Scientist: The target is the DUF4019 domain-containing protein from Desulfomicrobium orale.

Target sequence: MFLFSFAHSEQKTNDMQIFTANEWLFLIDNGEYGKSWERTSAYFKEAVTEQSWILTLNGFRKPLGKVIQRRMDKMEQVDSLPGAPDGKYTVVTFSTTFEKKEAAIETLTFVLDKDKTWKAAGYFVK

Starting antibody Fv, numbered sequentially along each chain: VH: QVQLVQSGAEVKKPGASVKVSCKASGYNIAYKWIGWFRQAPGQGLEWIGDILPGYGRTNYNEIFKGKATMTADTSTNTAYMELSSLRSEDTAVYYCSRVGFGGYLDYWGQGTLVTVSS VL: DIQMTQRPDSLSASVGDRVTMSCKSSQSLLHKALQIELLTWYQQKPGQPPKLLIYWADTRGSGVPDRFSGSGSGTDFTFTISSLQPEDIATYYCQNWQKKRITFGQGTKVEIK

The predicted pose of the binder on its target:
């Protein structure tokens, strides 16, 4: 009874975080880099200006071209990330094929912000 | 351009204290971790601790707890590290550095030589 | 605590030689959630602060020449200078971040001979 209710609640929460990640990727995939910055946490906005973020994505993401295939591999919550403040973070990884890069791994990070919503906190591709 | 400029060399007697400053330019120290390190003559690098000034957060190497105190003044964009109860073994060059995502140290101060002698 | 051991302690090579050195950690440096290796390489010349060369085990820092590269995973990492230049005389350090602690290897000194 309690376990069934808690398990259902966890799945619903995970679905919303996955939706949030895919929504953010949609902005990045379509070159909406300024809008992607608007979705970032308060900490991220203080540490990284919108212009710096746009330049960063123009440098590493834009040359990769369009997404051919993308599959979510893993979603994991952690209490810290190296070089970031302590907090509740969600890390989402995707196996992605881009036009100009095969077998890439996209890593997105989200933090539970002051307003109790999940905000984007990082994106990189290996 | 990011730059970290440290205070000048210090000569101290055993038992004294020293406070080393690290003034940043080209970014706001409130939002980035700053690490403190030392290097004794002919030796490797040793982590003292790090501070996130705008959030009042610190991590200390256990061997420096009670000996080192890290502070910052965000209005002057300056971080500080104070060592107390100095001993001759504390003679070293002390560095500040900015911590990047993943824990790497992308910009370094020029170093501050602290000499502890009778 | 994580122990970091670099090999060799020192080496001597000629200009143009390929130089390799290793860094071994007592525990895996893989951040499982981020899927990055928390291993960094620095160059330090006498009288100067360290300079960042390679982060995340294999990513060159800004402005770092192509002759510097890093590889490895888990506990075993390698740093390579593909063609040694006179200005590469320095001590090279590996460094990790794990569990809110920063640790350096003891260094590898590179000389021209």
């Amino acid at each position: 009874m309690f376990l069934f209710s808690f398990a259902h609640s966890e799945q619903k929460t995970n679905d919303m975080q996955i939706f949030t990640a895919n929504e953010w990727l949609f902005l990045i995939d379509n070159g909406e880099y300024g809008k992607s910055w608007e979705r970032t946490s308060a900490y991220f906005k203080e540490a990284v200006t919108e212009q710096s973020w746009i330049l960063t994505l123009n440098g590493f993401r834009k040359p990769l071209g369009k997404v051919i295939q993308r599959r979510m591999d893993k979603m994991e919550q952690v209490d810290s990330l190296p070089g970031a403040p302590d907090g509740k973070y969600t890390v989402v990884t995707f196996s992605t094929t881009f036009e100009k890069k095969e077998a890439a791994i996209e890593t997105l990070t989200f933090v539970l912000d002051k307003d109790k919503t999940w905000k984007a906190a990082g994106y990189f591709v290996k | 351009q990011v730059q970290l400029v440290q205070s000048g060399a210090e000569v101290k007697k055993p038992g004294a204290s020293v406070k080393v400053s690290c003034k940043a330019s080209g970014y706001n120290i409130a939002y980035k971790w700053i690490g403190w390190f030392r290097q004794a003559p002919g030796q490797g690098l040793e982590w003292i601790g790090d501070i996130l000034p705008g959030y009042g957060r610190t991590n200390y190497n256990e061997i420096f707890k009670g000996k080192a105190t890290m502070t910052a003044d965000t209005s002057t964009n300056t971080a500080y590290m104070e060592l107390s109860s100095l001993r001759s073994e504390d003679t070293a060059v002390y560095y500040c550095s900015r911590v990047g995502f993943g824990g790497y140290l992308d910009y370094w101060g020029q170093g501050t030589l602290v000499t502890v002698s009778s | 605590d994580i122990q970091m051991t670099q090999r060799p302690d020192s080496l001597s090579a000629s200009v143009g030689d390929r130089v390799t050195m290793s860094c071994k950690s007592s525990q895996s440096l893989l951040h499982k959630a981020l899927q990055i290796e928390l291993l960094t390489w620095y160059q330090q010349k006498p009288g100067q602060p360290p300079k960042l060369l390679i982060y995340w085990a294999d990513t060159r820092g800004s402005g770092v020449p192509d002759r510097f590269s890093g590889s490895g995973s888990g506990t075993d990492f390698t740093f390579t200078i593909s063609s040694l230049q006179p200005e590469d005389i320095a001590t090279y350090y590996c460094q990790n971040w794990q569990k809110k602690r920063i640790t350096f290897g003891q260094g590898t000194k590179v000389e021209i001979k």

Colleague: All the structures and binding changes here come from prediction, not measurement.

Scientist: What happens in the first round, with light Leu38→Ile in CDR-L1 and light Asp58→Asn in CDR-L2?

Colleague: The pair is predicted to be neutral, so the starting design remains our baseline. Isoleucine rests against target Pro82 as leucine does, while asparagine gives up a faint contact with target Lys126. Elsewhere, light Gln35 gains a backbone hydrogen bond to that lysine, and heavy Tyr31 loses its hydrogen bond to target Glu46 and its packing against Ala47.

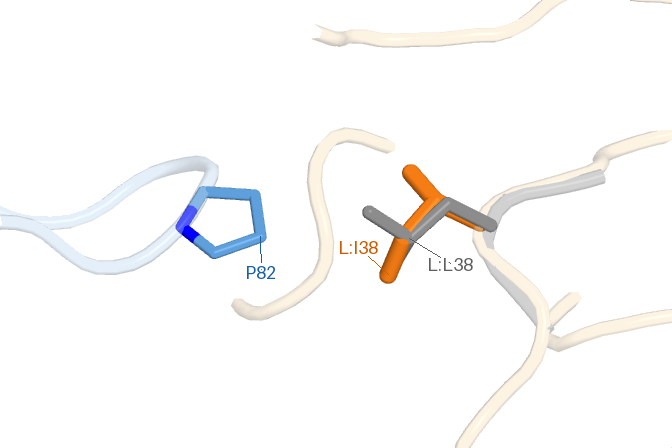
Light Leu38→Ile beside target Pro82, with the old side chain gray, the new one orange and the target blue. Only one of the repeated predictions is pictured each time, with dashes for its possible hydrogen bonds; the description keeps to bonds found in a majority of the models.

Scientist: And light Leu38→Tyr alone?

Colleague: The calculation strongly disfavors it. No reliable bound arrangement emerges, so I can only infer that the space beside target Pro82 accepts leucine or isoleucine but is too tight for an aromatic ring.

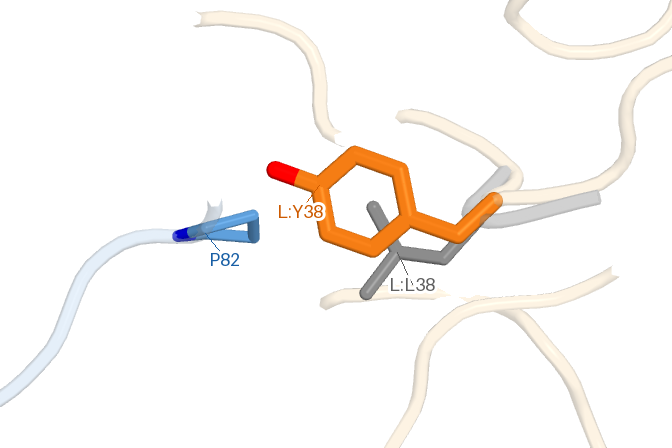
Light Leu38→Tyr next to target Pro82.

Scientist: How about heavy Lys32→Ile in CDR-H1 with heavy Gly103→Phe in CDR-H3?

Colleague: That design is much less likely to bind, by the model, and its placement is uncertain. In the baseline, the lysine has no lasting contact and the glycine grazes target Pro82 and Gly83. A ring replacing glycine could crowd that loop, though neither mutation is tested alone.

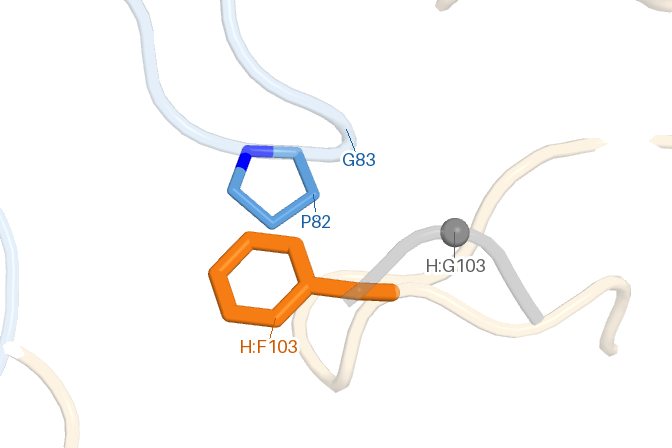
Heavy Gly103→Phe overlaid on the baseline pose, with target Pro82 and Gly83.

Scientist: What does heavy Phe101→Trp do in CDR-H3?

Colleague: It comes out neutral in the prediction. The larger ring keeps target Phe124 as a partner and trades Leu81 for Thr109, while heavy Tyr31 again loses its hydrogen bond to target Glu46 and its contact with Ala47. Either aromatic seems acceptable here.

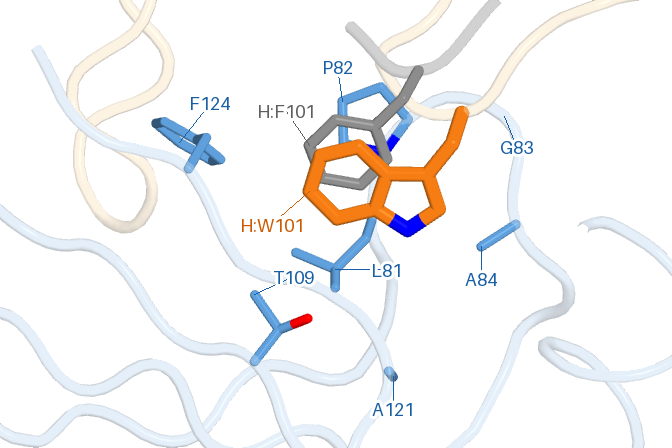
Heavy Phe101→Trp among target residues including Leu81, Thr109 and Phe124.

Scientist: Suppose we combine heavy Tyr31→Lys in CDR-H1 with heavy Gly102→Val in CDR-H3?

Colleague: This is predicted to be highly deleterious, with no dependable complex. The baseline tyrosine lies against target Tyr43, Glu46 and Ala47 on a helix, and the glycine makes a backbone-to-backbone hydrogen bond with target Pro82. Lysine may sacrifice the packing, or valine may obstruct the close backbone approach.

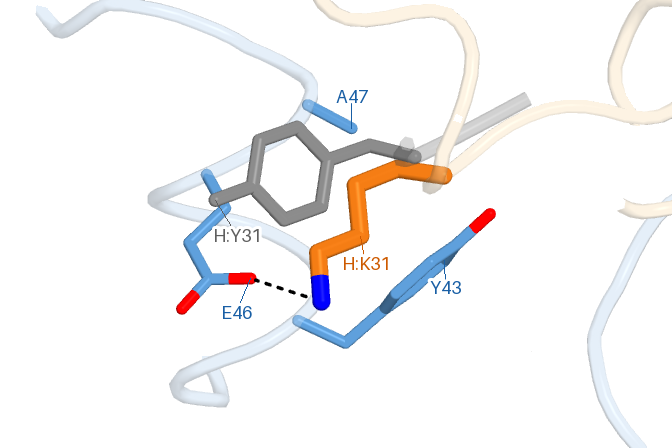
Heavy Tyr31→Lys with target Tyr43, Glu46 and Ala47.

Scientist: What about heavy Tyr31→His by itself?

Colleague: By the model, it is about as likely to bind as the baseline. Histidine keeps the hydrogen bonds and packing with target Tyr43 and Glu46, losing only Ala47. A smaller polar ring apparently does much the same job.

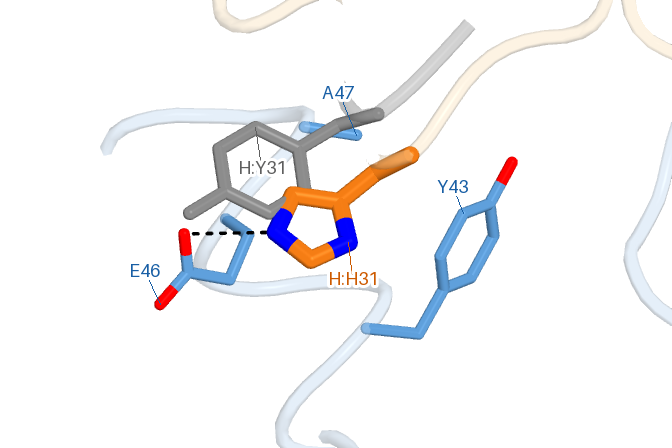
Heavy Tyr31→His beside target Tyr43, Glu46 and Ala47.

Scientist: And light Trp56→Tyr, in CDR-L2?

Colleague: That mutation is disfavored by the calculation. Tryptophan sits against target Phe124, whereas tyrosine hardly reaches it. The broader double ring is probably needed to cover this hydrophobic side chain.

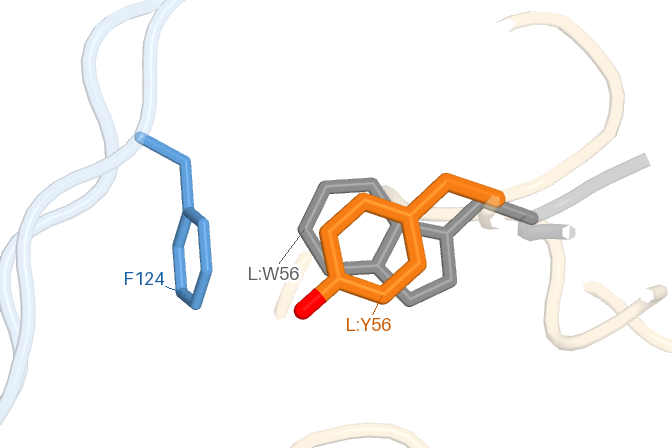
Light Trp56→Tyr with target Phe124.

Scientist: How does light Lys100→His fare in CDR-L3?

Colleague: The predicted effect is neutral. Lysine forms a salt bridge with target Asp86, and histidine only brushes that residue, which suggests the charge pair adds little overall.

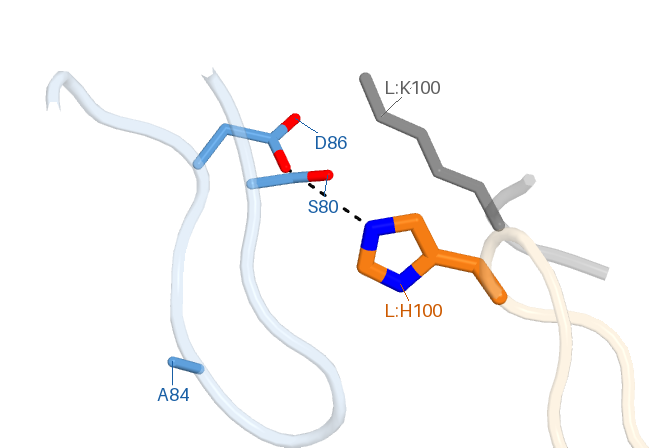
Light Lys100→His near target Ser80, Ala84 and Asp86.

Scientist: What comes of heavy Tyr55→Phe in CDR-H2?

Colleague: It is neither favored nor disfavored by the calculation. Without its hydroxyl, the ring packs against target Pro85 instead of Tyr43, plausibly exchanging one nonpolar contact for a comparable one.

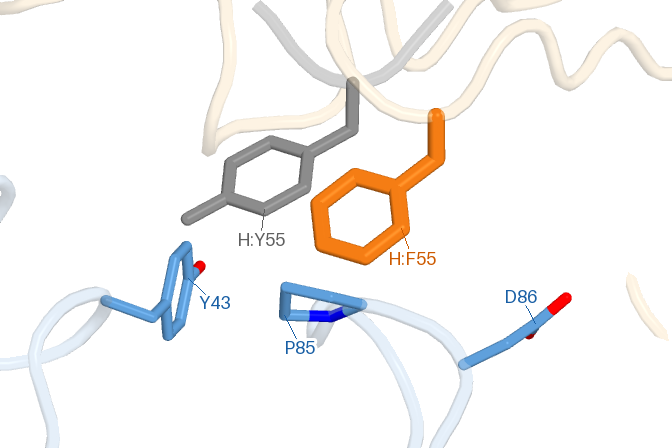
Heavy Tyr55→Phe with target Tyr43, Pro85 and Asp86.

Scientist: And a round with heavy Tyr31→Trp?

Colleague: Also neutral, by the model, so the baseline is still the starting design. Tryptophan reproduces tyrosine's hydrogen bonds and its packing along target Tyr43, Glu46 and Ala47. The extra ring surface finds no new partner.

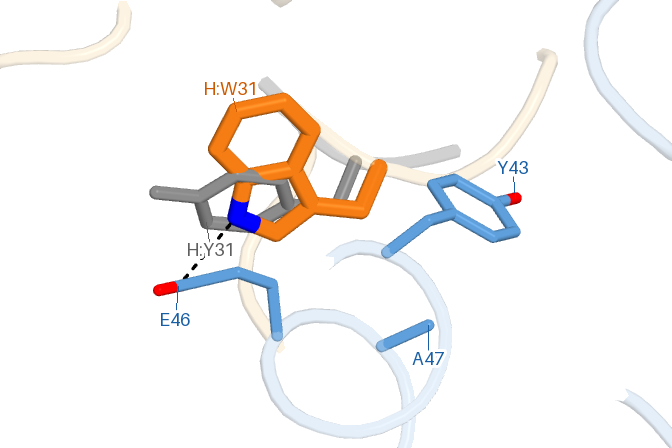
Heavy Tyr31→Trp alongside target Tyr43, Glu46 and Ala47.

Scientist: What about heavy Arg57→Glu in CDR-H2?

Colleague: It is predicted to be beneficial and enters the baseline. Arginine's salt bridge to target Asp86 disappears, but glutamate packs against target Pro85 and Asp86 and hydrogen-bonds to the aspartate's backbone. That fit may outweigh the cost of bringing two negative charges together. Meanwhile, light Ala33 gains contact with target Glu76, and light His31 loses its packing with target Pro82.

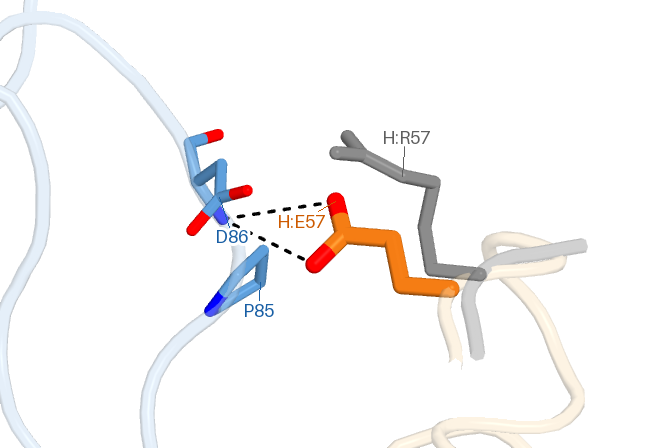
Heavy Arg57→Glu beside target Pro85 and Asp86.

Scientist: From there, what happens with heavy Tyr31→Arg plus light Leu38→Phe?

Colleague: The model finds binding far less likely and gives no trustworthy pose. Arginine removes the ring lying on the target helix, and phenylalanine adds bulk beside target Pro82. Crowding would fit the earlier tyrosine result at light position 38, but either mutation could be responsible.

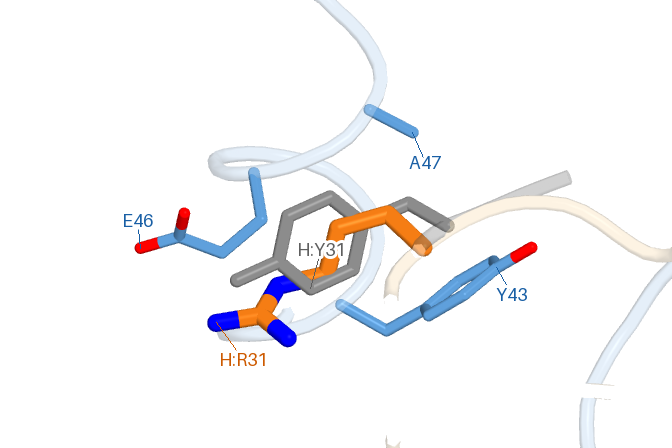
Heavy Tyr31→Arg with target Tyr43, Glu46 and Ala47.

Scientist: How about light Leu30→Tyr in CDR-L1?

Colleague: The calculation treats it as neutral. Neither side chain has a steady hold on the target. Light Gln35 picks up a hydrogen bond and packing with target Thr93, without a clear predicted benefit.

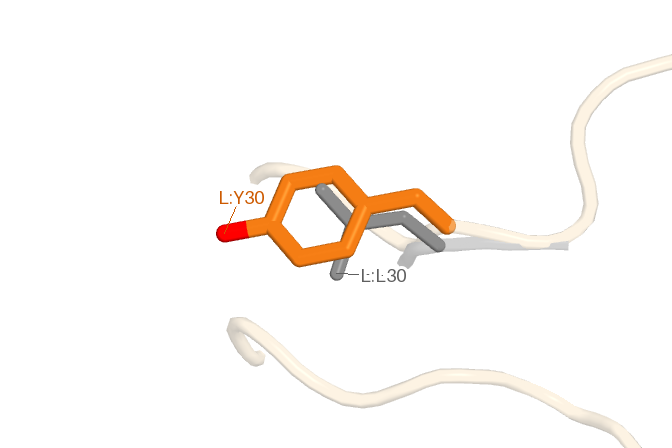
Light Leu30→Tyr, with no target residue near enough to draw.

Scientist: And light Lys32→Thr, in the same loop?

Colleague: Binding is about equally likely, by the model. Lysine skims target Lys74 and Glu76, while threonine bonds to target Lys74 through its own backbone. An added hydrogen bond need not pay, since it can simply replace one made to water.

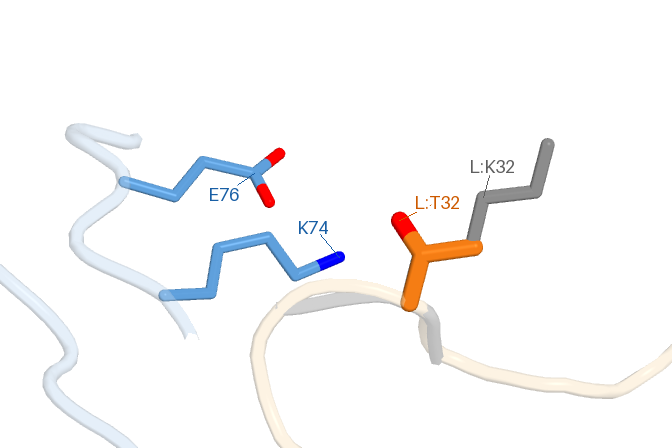
Light Lys32→Thr near target Lys74 and Glu76.

Scientist: On the other chain, what does heavy Lys32→Trp do?

Colleague: The calculation favors it, and it joins heavy Glu57 in the baseline. Where lysine has no persistent contact, tryptophan packs against target Ala47 and hydrogen-bonds to its backbone. The indole offers both a broad face and an NH donor, which seems to suit this part of the helix.

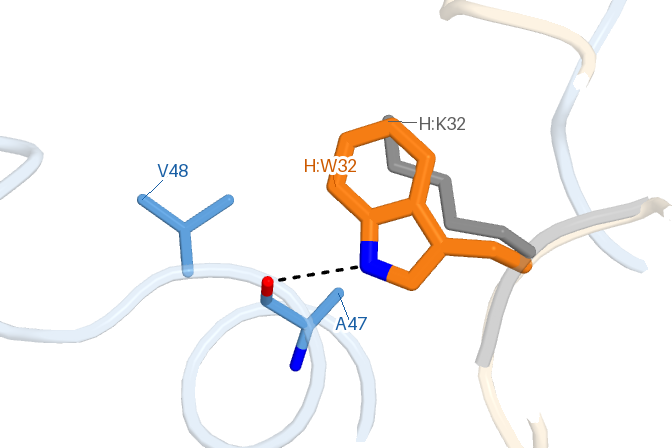
Heavy Lys32→Trp beside target Ala47 and Val48.

Scientist: What about light Gln35→Arg in CDR-L1 with light Thr59→Asp in CDR-L2?

Colleague: Together they make binding more likely, by the model, and both are carried forward. Glutamine only grazes target Thr93, whereas arginine lies along target Thr93 and Ile105 and forms a salt bridge with Asp73. Aspartate turns threonine's marginal contact with target Lys126 into another salt bridge. Matching charges on these strands probably helps, though I cannot divide the credit.

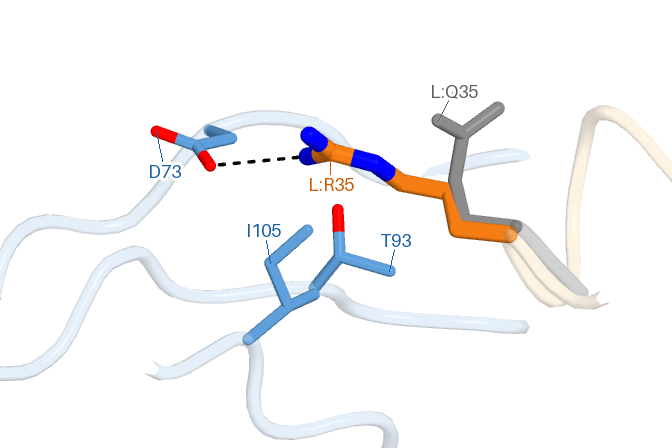
Light Gln35→Arg with target Asp73, Thr93 and Ile105.

Scientist: And light Lys32→Asn?

Colleague: That is predicted to be neutral, leaving the baseline unchanged. The lysine now has no stable target contact and asparagine scarcely meets target Lys74, so this position appears peripheral.

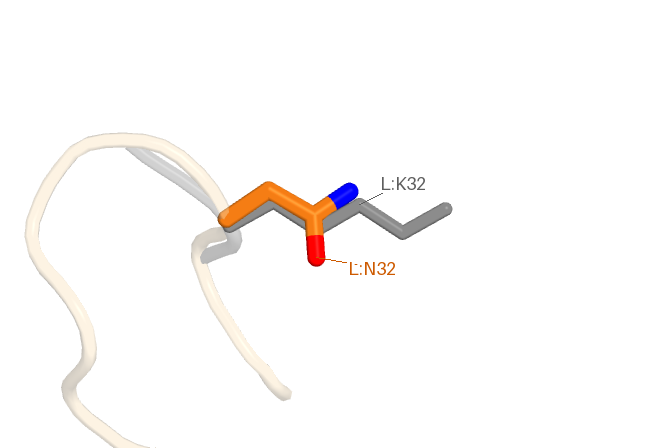
Light Lys32→Asn, with no target residue close enough to show.

Scientist: Which design is best overall?

Colleague: The one carrying heavy Lys32→Trp, heavy Arg57→Glu, light Gln35→Arg and light Thr59→Asp. By the model, it is far more likely to bind than the start, and its interface is confidently predicted.

Final sequence: VH: QVQLVQSGAEVKKPGASVKVSCKASGYNIAYWWIGWFRQAPGQGLEWIGDILPGYGETNYNEIFKGKATMTADTSTNTAYMELSSLRSEDTAVYYCSRVGFGGYLDYWGQGTLVTVSS VL: DIQMTQRPDSLSASVGDRVTMSCKSSQSLLHKALRIELLTWYQQKPGQPPKLLIYWADDRGSGVPDRFSGSGSGTDFTFTISSLQPEDIATYYCQNWQKKRITFGQGTKVEIK

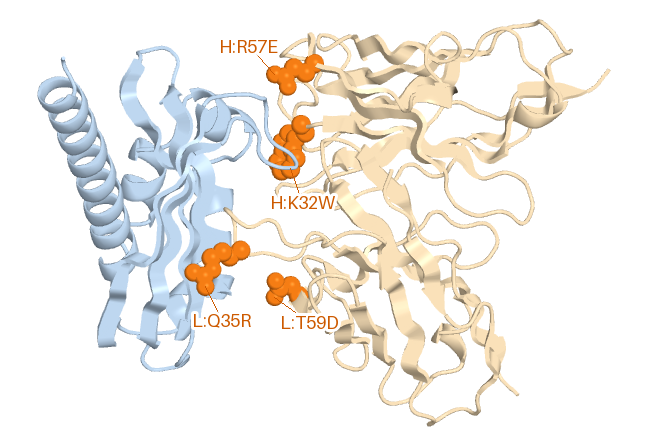
The whole final complex, with the target pale blue, the binder pale orange and side chains that differ from the start as orange spheres.

Scientist: So what does this target want from a binder?

Colleague: The predictions favor a close fit around the target loop from Leu81 to Asp86. Light Leu34, Leu38 and Trp97 gather around target Pro82, while heavy Trp33, Glu57 and Gly102 hydrogen-bond to the loop's backbone. Light position 38 suits a medium aliphatic side chain, and at heavy position 57, glutamate's packing and backbone bond appear preferable to arginine's salt bridge.

Along the target helix, they favor a ring that can hydrogen-bond at heavy position 31 and tryptophan at heavy position 32. On the strands, they favor light Trp56 against target Phe124, along with the combination of light Arg35 facing target Asp73 and light Asp59 facing target Lys126.

They argue against aromatics at light position 38 and a smaller ring at light position 56. Enlarging heavy Gly102 or Gly103, or putting lysine or arginine at heavy position 31, also looks risky, although that evidence comes only from paired mutations.